The target is a carrier domain-containing protein from Burkholderia.

Target sequence: MSNRNDIKDVQAWLVDACGALGLRIESADSDFFEAGGTSITAVKLLSRVEGHFGEDALTPEALFEQSRLSDIASHIVKHGETRAS

Starting minibinder: SNNRKEQFQRFIDAAEEIKKKAEDDEESIEERAREIIKRLAEEFDLDEEDQEELLPQMIRKVKRMKR

Predicted structure:
Amino acid sequence: MSNRNDIKDVQAWLVDACGALGLRIESADSDFFEAGGTSITAVKLLSRVEGHFGEDALTPEALFEQSRLSDIASHIVKHGETRAS
Amino acid sequence: SNNRKEQFQRFIDAAEEIKKKAEDDEESIEERAREIIKRLAEEFDLDEEDQEELLPQMIRKVKRMKR
């Protein structure tokens, strides 16, 4: 991805990441906790986001407050590191 | 709203509690994290595997927090 500010790319990334963690997510409209996310899964997601989008791209507090994947993606776009392609 | 989200909030609160109570001593942080995770495990019926996954993440979270 040449620009990490593309909301649709971040949403797709999140859907894939949550699927890898064992959640059944059909779209970015899903809520992380309603889809079966737990404290363990949340910690793992935060680690993956940090590794891919930067240290401050998502915080536990933000995930708690805005747990719909589309909202999480918007947060990442606003706070993630912009990488040159 | 649901218990899973409330449990995650307890994890967030626990890290802050450890940071306030543990001075700059890493052994104090680890000891307090073990105590809190044991209490969370009793409250939320977490098994040993869950506790082993949470412990290092709790310690990491506390170490990265700003005062």

Every structure and binding effect described here is a computer prediction, with nothing measured in the lab.

The first candidate edits the binder with Arg4Lys + Glu16Lys, both in helix 1. Arg4 hydrogen-bonds to the backbone of target Phe33 and Gly37, while Glu16 sits near the like charge of target Glu61. The pair is predicted to be neutral, so the starting design remains the template. Lys4 only grazes the target, and Lys16 forms a salt bridge with target Glu61. A loss and a gain may cancel, or neither may matter much.

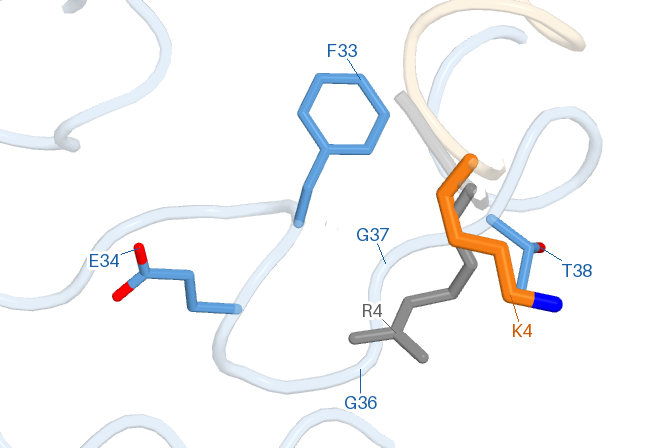
Arg4Lys beside target Phe33, Gly37 and Thr38, with the old side chain gray, the new one orange and target residues blue. In every panel, a dashed line is a polar contact in that particular model; some don't hold up in repeat predictions, and the text doesn't count them.

Lys5Ala shortens a helix 1 residue that lies against target Phe33 and Phe64 and hydrogen-bonds to the latter's backbone. This candidate ranks worse and is dropped. It cannot be placed reliably on the target, which suggests that lysine's long side chain helps seat the binder against the two rings.

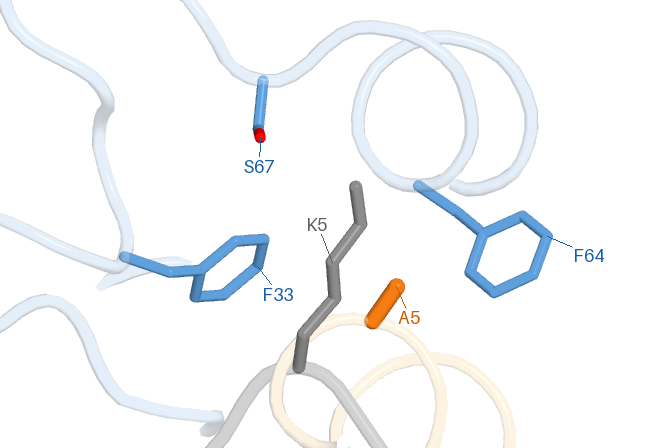
Lys5Ala with target Phe33, Phe64 and Ser67.

In helix 3, Asp50Ala trims a side chain resting on target Ile40. The edit is predicted to be tolerated, but is not kept. Alanine hardly reaches Ile40, so aspartate's contact probably contributes little.

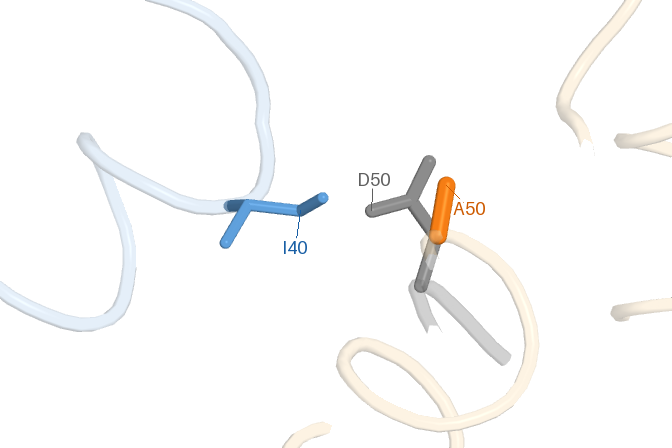
Asp50Ala next to target Ile40.

Arg4Gly removes the side chain that bonds to the backbone of target Phe33 and Gly37. It comes out ahead in the prediction and becomes the template. Gly4 makes only glancing contact, while binder Lys61 gains a salt bridge with target Glu61. Binder Phe8 loses a backbone hydrogen bond to target Ser39, and binder Glu53 comes off target Ile40. Without the bulky arginine, the binder may settle differently.

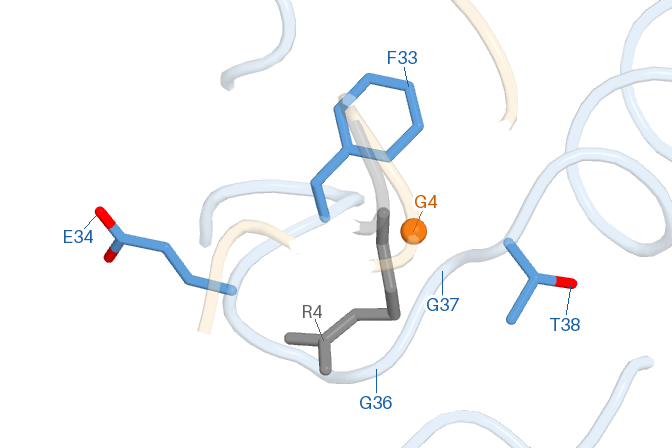
Arg4Gly near target Phe33, Gly37 and Thr38.

Leu46Pro alters a binder loop residue with no lasting target contact. The prediction puts it behind the template. Proline makes no steady contact either, but binder Lys61 switches its salt bridge from target Glu61 to target Glu50, and binder Leu54 leaves target Ser39. Proline's restricted backbone may shift the helix that follows.

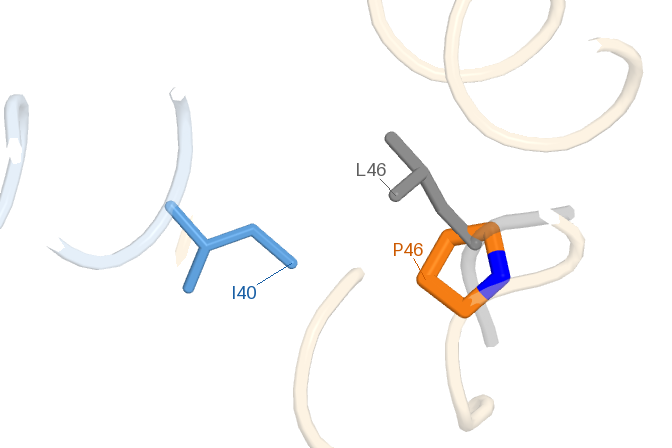
Binder edit Leu46Pro with target Ile40.

Gln9Thr replaces a helix 1 residue that leans on target Phe64. It is predicted to be deleterious, and no reliable bound arrangement emerges. Threonine is shorter and branches near the backbone, which could cost both reach and helix stability.

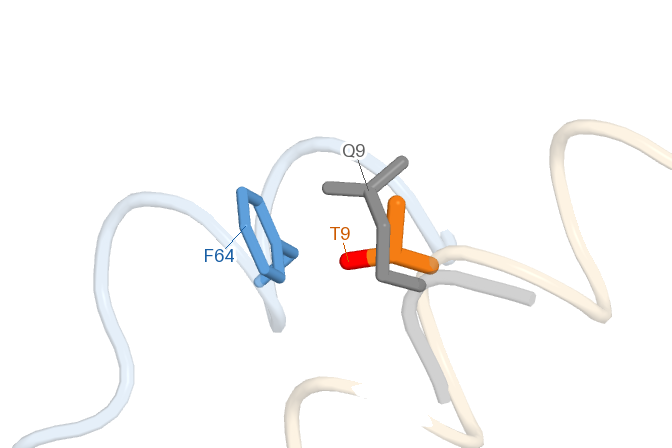
Gln9Thr beside target Phe64.

Asp50Glu lengthens the binder's acidic side chain on target Ile40 by one carbon. The candidate ranks better, and the edit is carried forward. Ile40 is still the partner, so the contacts offer no clear explanation, though glutamate generally suits a helix better than aspartate and, unlike alanine, keeps that contact.

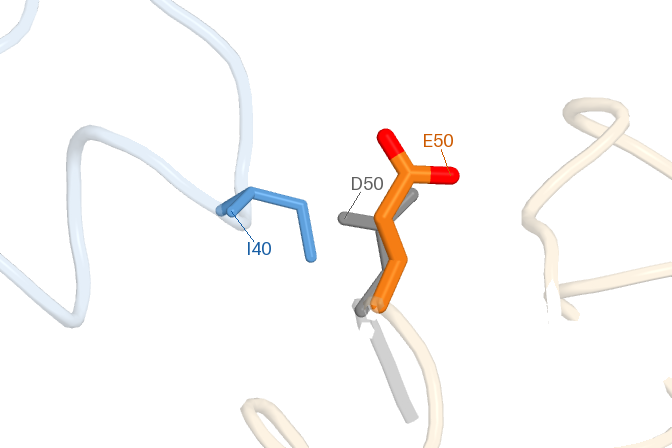
Asp50Glu next to target Ile40.

Asp25Ser takes a charge off a binder loop position that does not steadily touch the target. Predicted affinity is about the same, and the template stays. Serine also makes no stable contact, which probably explains the indifference, even though binder Glu16 no longer sits close to target Glu61.

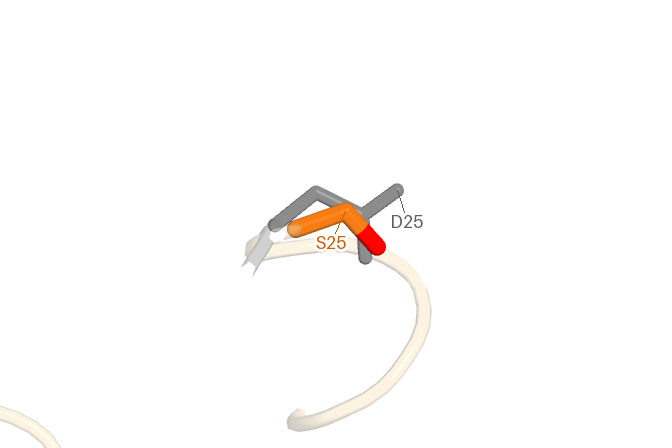
Asp25Ser, with no target residue near enough to be drawn.

Leu54Ser puts a small polar group where helix 3 meets target Ser39, Ile40 and Val43. Predicted affinity is far lower. Serine just brushes Ile40, and binder Arg64 loses its hydrogen bond to the backbone of target Glu55. The likely cost is a hydrophobic patch left poorly covered.

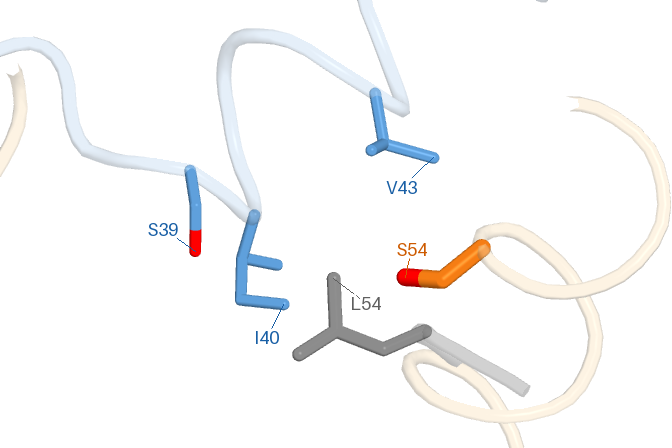
Leu54Ser facing target Ser39, Ile40 and Val43.

Leu54Tyr offers the same three target residues an aromatic ring. This is predicted to be tolerated, and leucine stays in the template. Tyrosine covers all three and hydrogen-bonds to Ser39 and the Ile40 backbone, while binder Gln7 loses its hold on Ser39. A large side chain seems to preserve the packing, with the new contacts perhaps only making up for those lost.

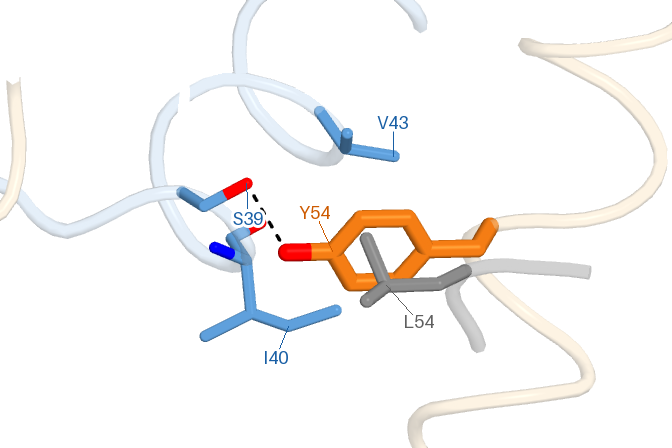
Leu54Tyr facing target Ser39, Ile40 and Val43.

Next door in helix 3, Glu53Ile replaces a residue that forms a salt bridge with target Lys44. The edit is predicted to be advantageous and joins the template. Isoleucine nestles against both target Ile40 and Lys44. Covering that nonpolar surface is plausibly worth more than a charge pair competing with water.

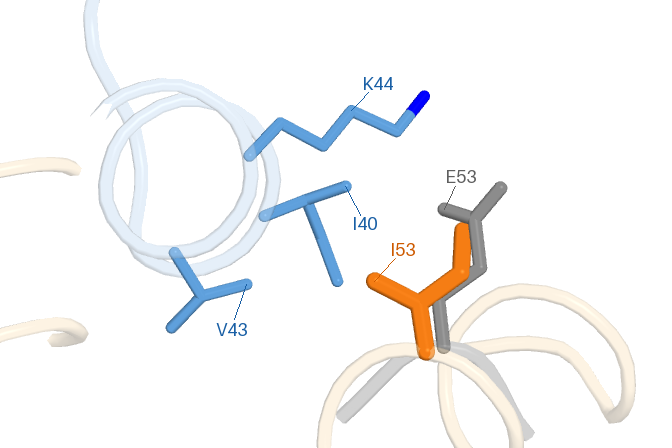
Glu53Ile with target Ile40, Val43 and Lys44.

Phe11His swaps the helix 1 ring lying on target Val43 for a smaller, more polar one. It ranks far worse. Histidine leaves Val43 and only skims target Ser39, to which binder Gln7 also loses a hydrogen bond. Val43 appears to need a substantial hydrophobic partner.

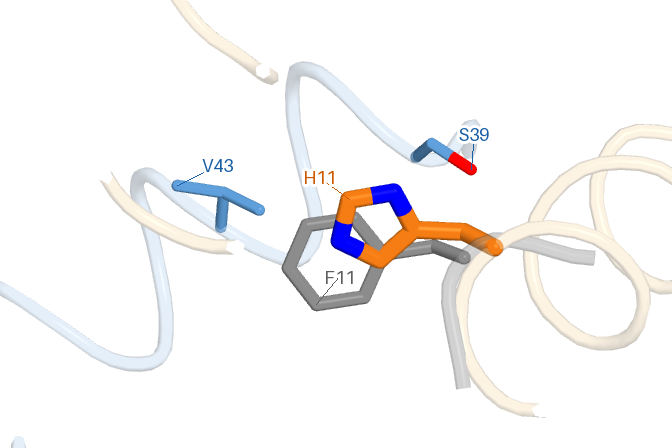
Phe11His near target Ser39 and Val43.

Lys5Trp brings a large aromatic group to the position touching target Phe33 and Phe64. The candidate comes out far behind in the prediction. Tryptophan still meets both rings, so the contacts do not explain the drop. Lysine's flexibility or charge may be what counts.

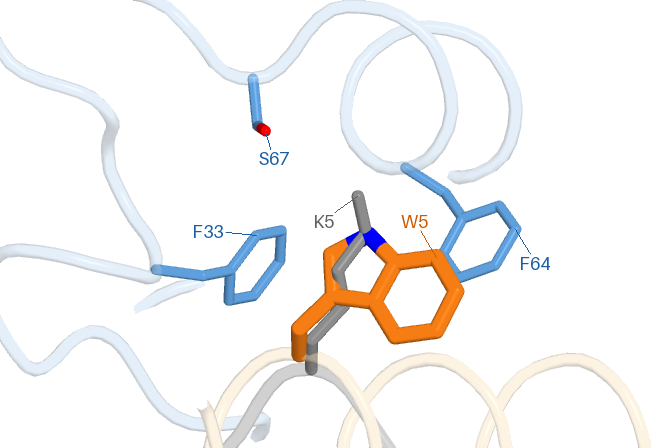
Lys5Trp with target Phe33, Phe64 and Ser67.

Gln7Ala cuts back a helix 1 residue that rests on target Ser39 and hydrogen-bonds to its side chain and backbone. This is predicted to be strongly damaging. Alanine bonds to Ser39 only through its own backbone, suggesting that glutamine's amide is an important polar anchor.

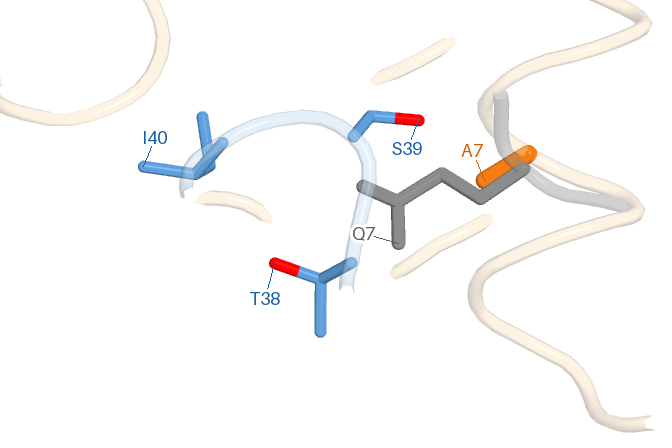
Gln7Ala beside target Thr38, Ser39 and Ile40.

Asn3Arg + Lys61Tyr edits both ends of the binder. Asn3 in helix 1 has no steady target partner, while Lys61 in helix 3 touches target Pro60 and pairs with target Glu61. Together the edits are predicted to be beneficial, and both enter the template. Arg3 stays unengaged, Tyr61 lies against Pro60 and Glu61 and hydrogen-bonds to the latter, and binder Arg67 gains a salt bridge with target Glu55. The ring's broader surface could help, but neither edit can be credited alone.

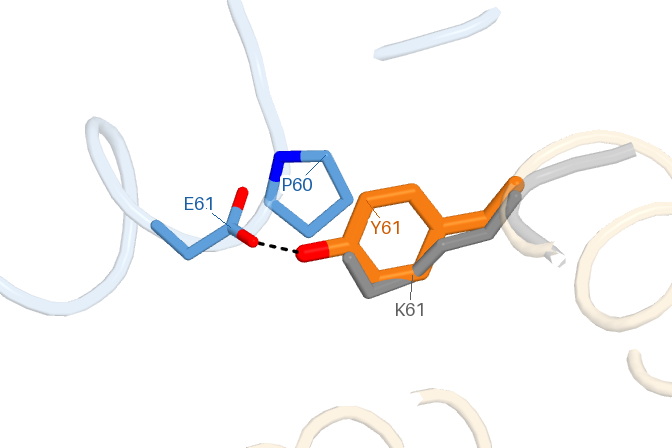
Binder edit Lys61Tyr with target Pro60 and Glu61.

Arg67Lys changes the binder's C-terminal residue, which forms salt bridges with target Glu55 and Asp56. Predicted affinity is lower. Lysine keeps the charge but holds neither partner, probably because it lacks the reach and multiple hydrogen-bonding directions of arginine's guanidinium group.

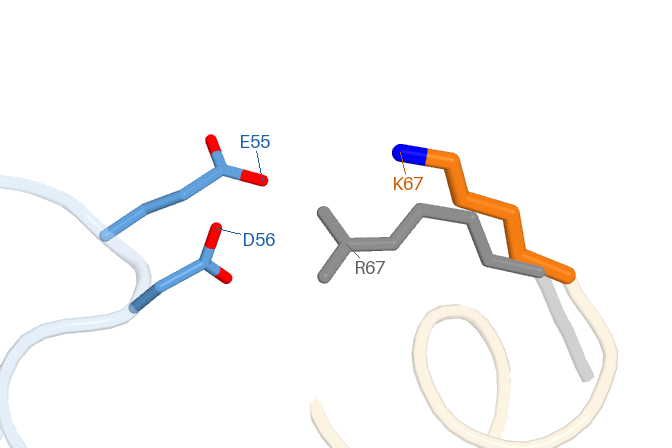
Arg67Lys near target Glu55 and Asp56.

Lys5Ile places a branched hydrophobic residue where lysine meets target Phe33 and Phe64. It is predicted to be highly deleterious. As with tryptophan, both contacts persist and leave the result unexplained. Hydrophobicity alone apparently cannot stand in for a long, flexible, charged side chain.

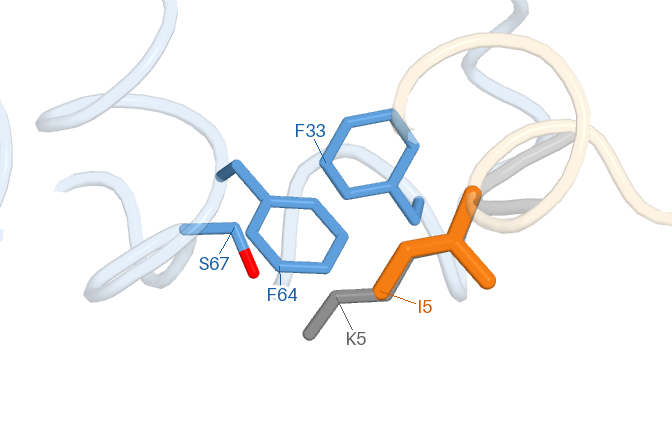
Lys5Ile with target Phe33, Phe64 and Ser67.

Gln9Lys adds a positive charge at the position leaning on target Phe64. It ranks level with the template and is not adopted. Lysine keeps that contact, and binder Ser1 gains a backbone hydrogen bond with target Phe33. Taken with threonine, this suggests that position 9 suits a long side chain without a branch near the backbone.

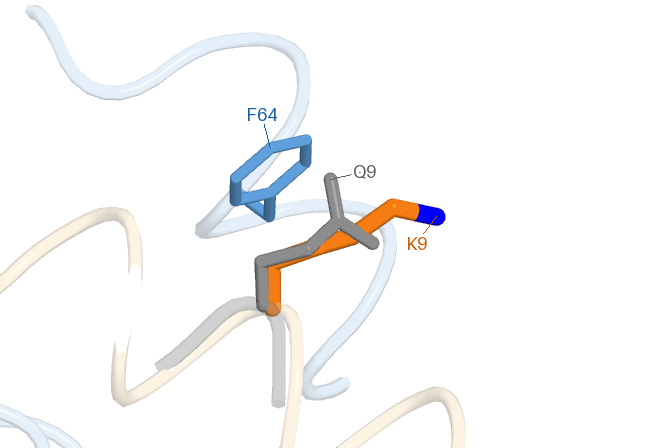
Gln9Lys beside target Phe64.

The best design overall carries Asn3Arg + Arg4Gly + Asp50Glu + Glu53Ile + Lys61Tyr. It ranks far better than the starting design, and its interface is predicted with confidence.

Final sequence: SNRGKEQFQRFIDAAEEIKKKAEDDEESIEERAREIIKRLAEEFDLDEEEQEILLPQMIRYVKRMKR

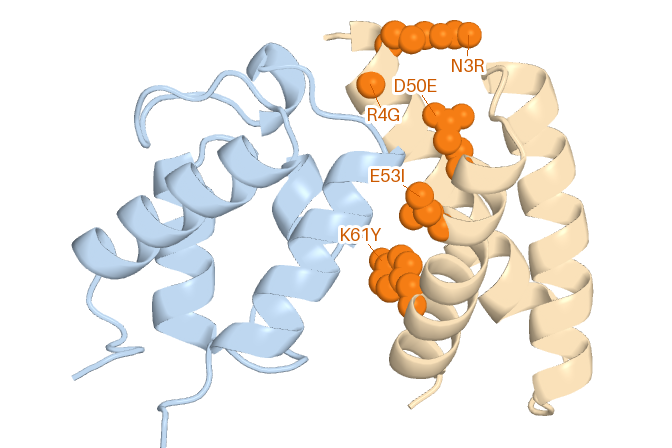
The final complex, with the target pale blue, the binder pale orange and side chains that differ from the start as orange spheres.

Against this target, the predictions favor hydrophobic cover for Ile40 and Val43, supplied by binder Phe11, Ile53 and Leu54. Tyrosine is tolerated at position 54, and glutamate is preferred at position 50. Binder Phe8 and Ile12 cover the surface around target Pro60 and Phe64, although no candidate tests them. Beside the target's Phe33 and Phe64, long flexible side chains do best: lysine at binder position 5, and glutamine or lysine at 9. Position 4 needs no side chain at all.

The favored polar contacts are binder Gln7 on target Ser39 and binder Arg67 on target Glu55 and Asp56, with binder Arg60 and Arg64 also pairing with target Glu50. Binder Tyr61, favored in combination with Arg3, fits against target Pro60 and Glu61. The predictions argue against smaller polar residues at binder positions 11 and 54, alanine at 7, threonine at 9, proline at loop position 46, lysine at 67, and trading Lys5 for a small, branched or aromatic side chain.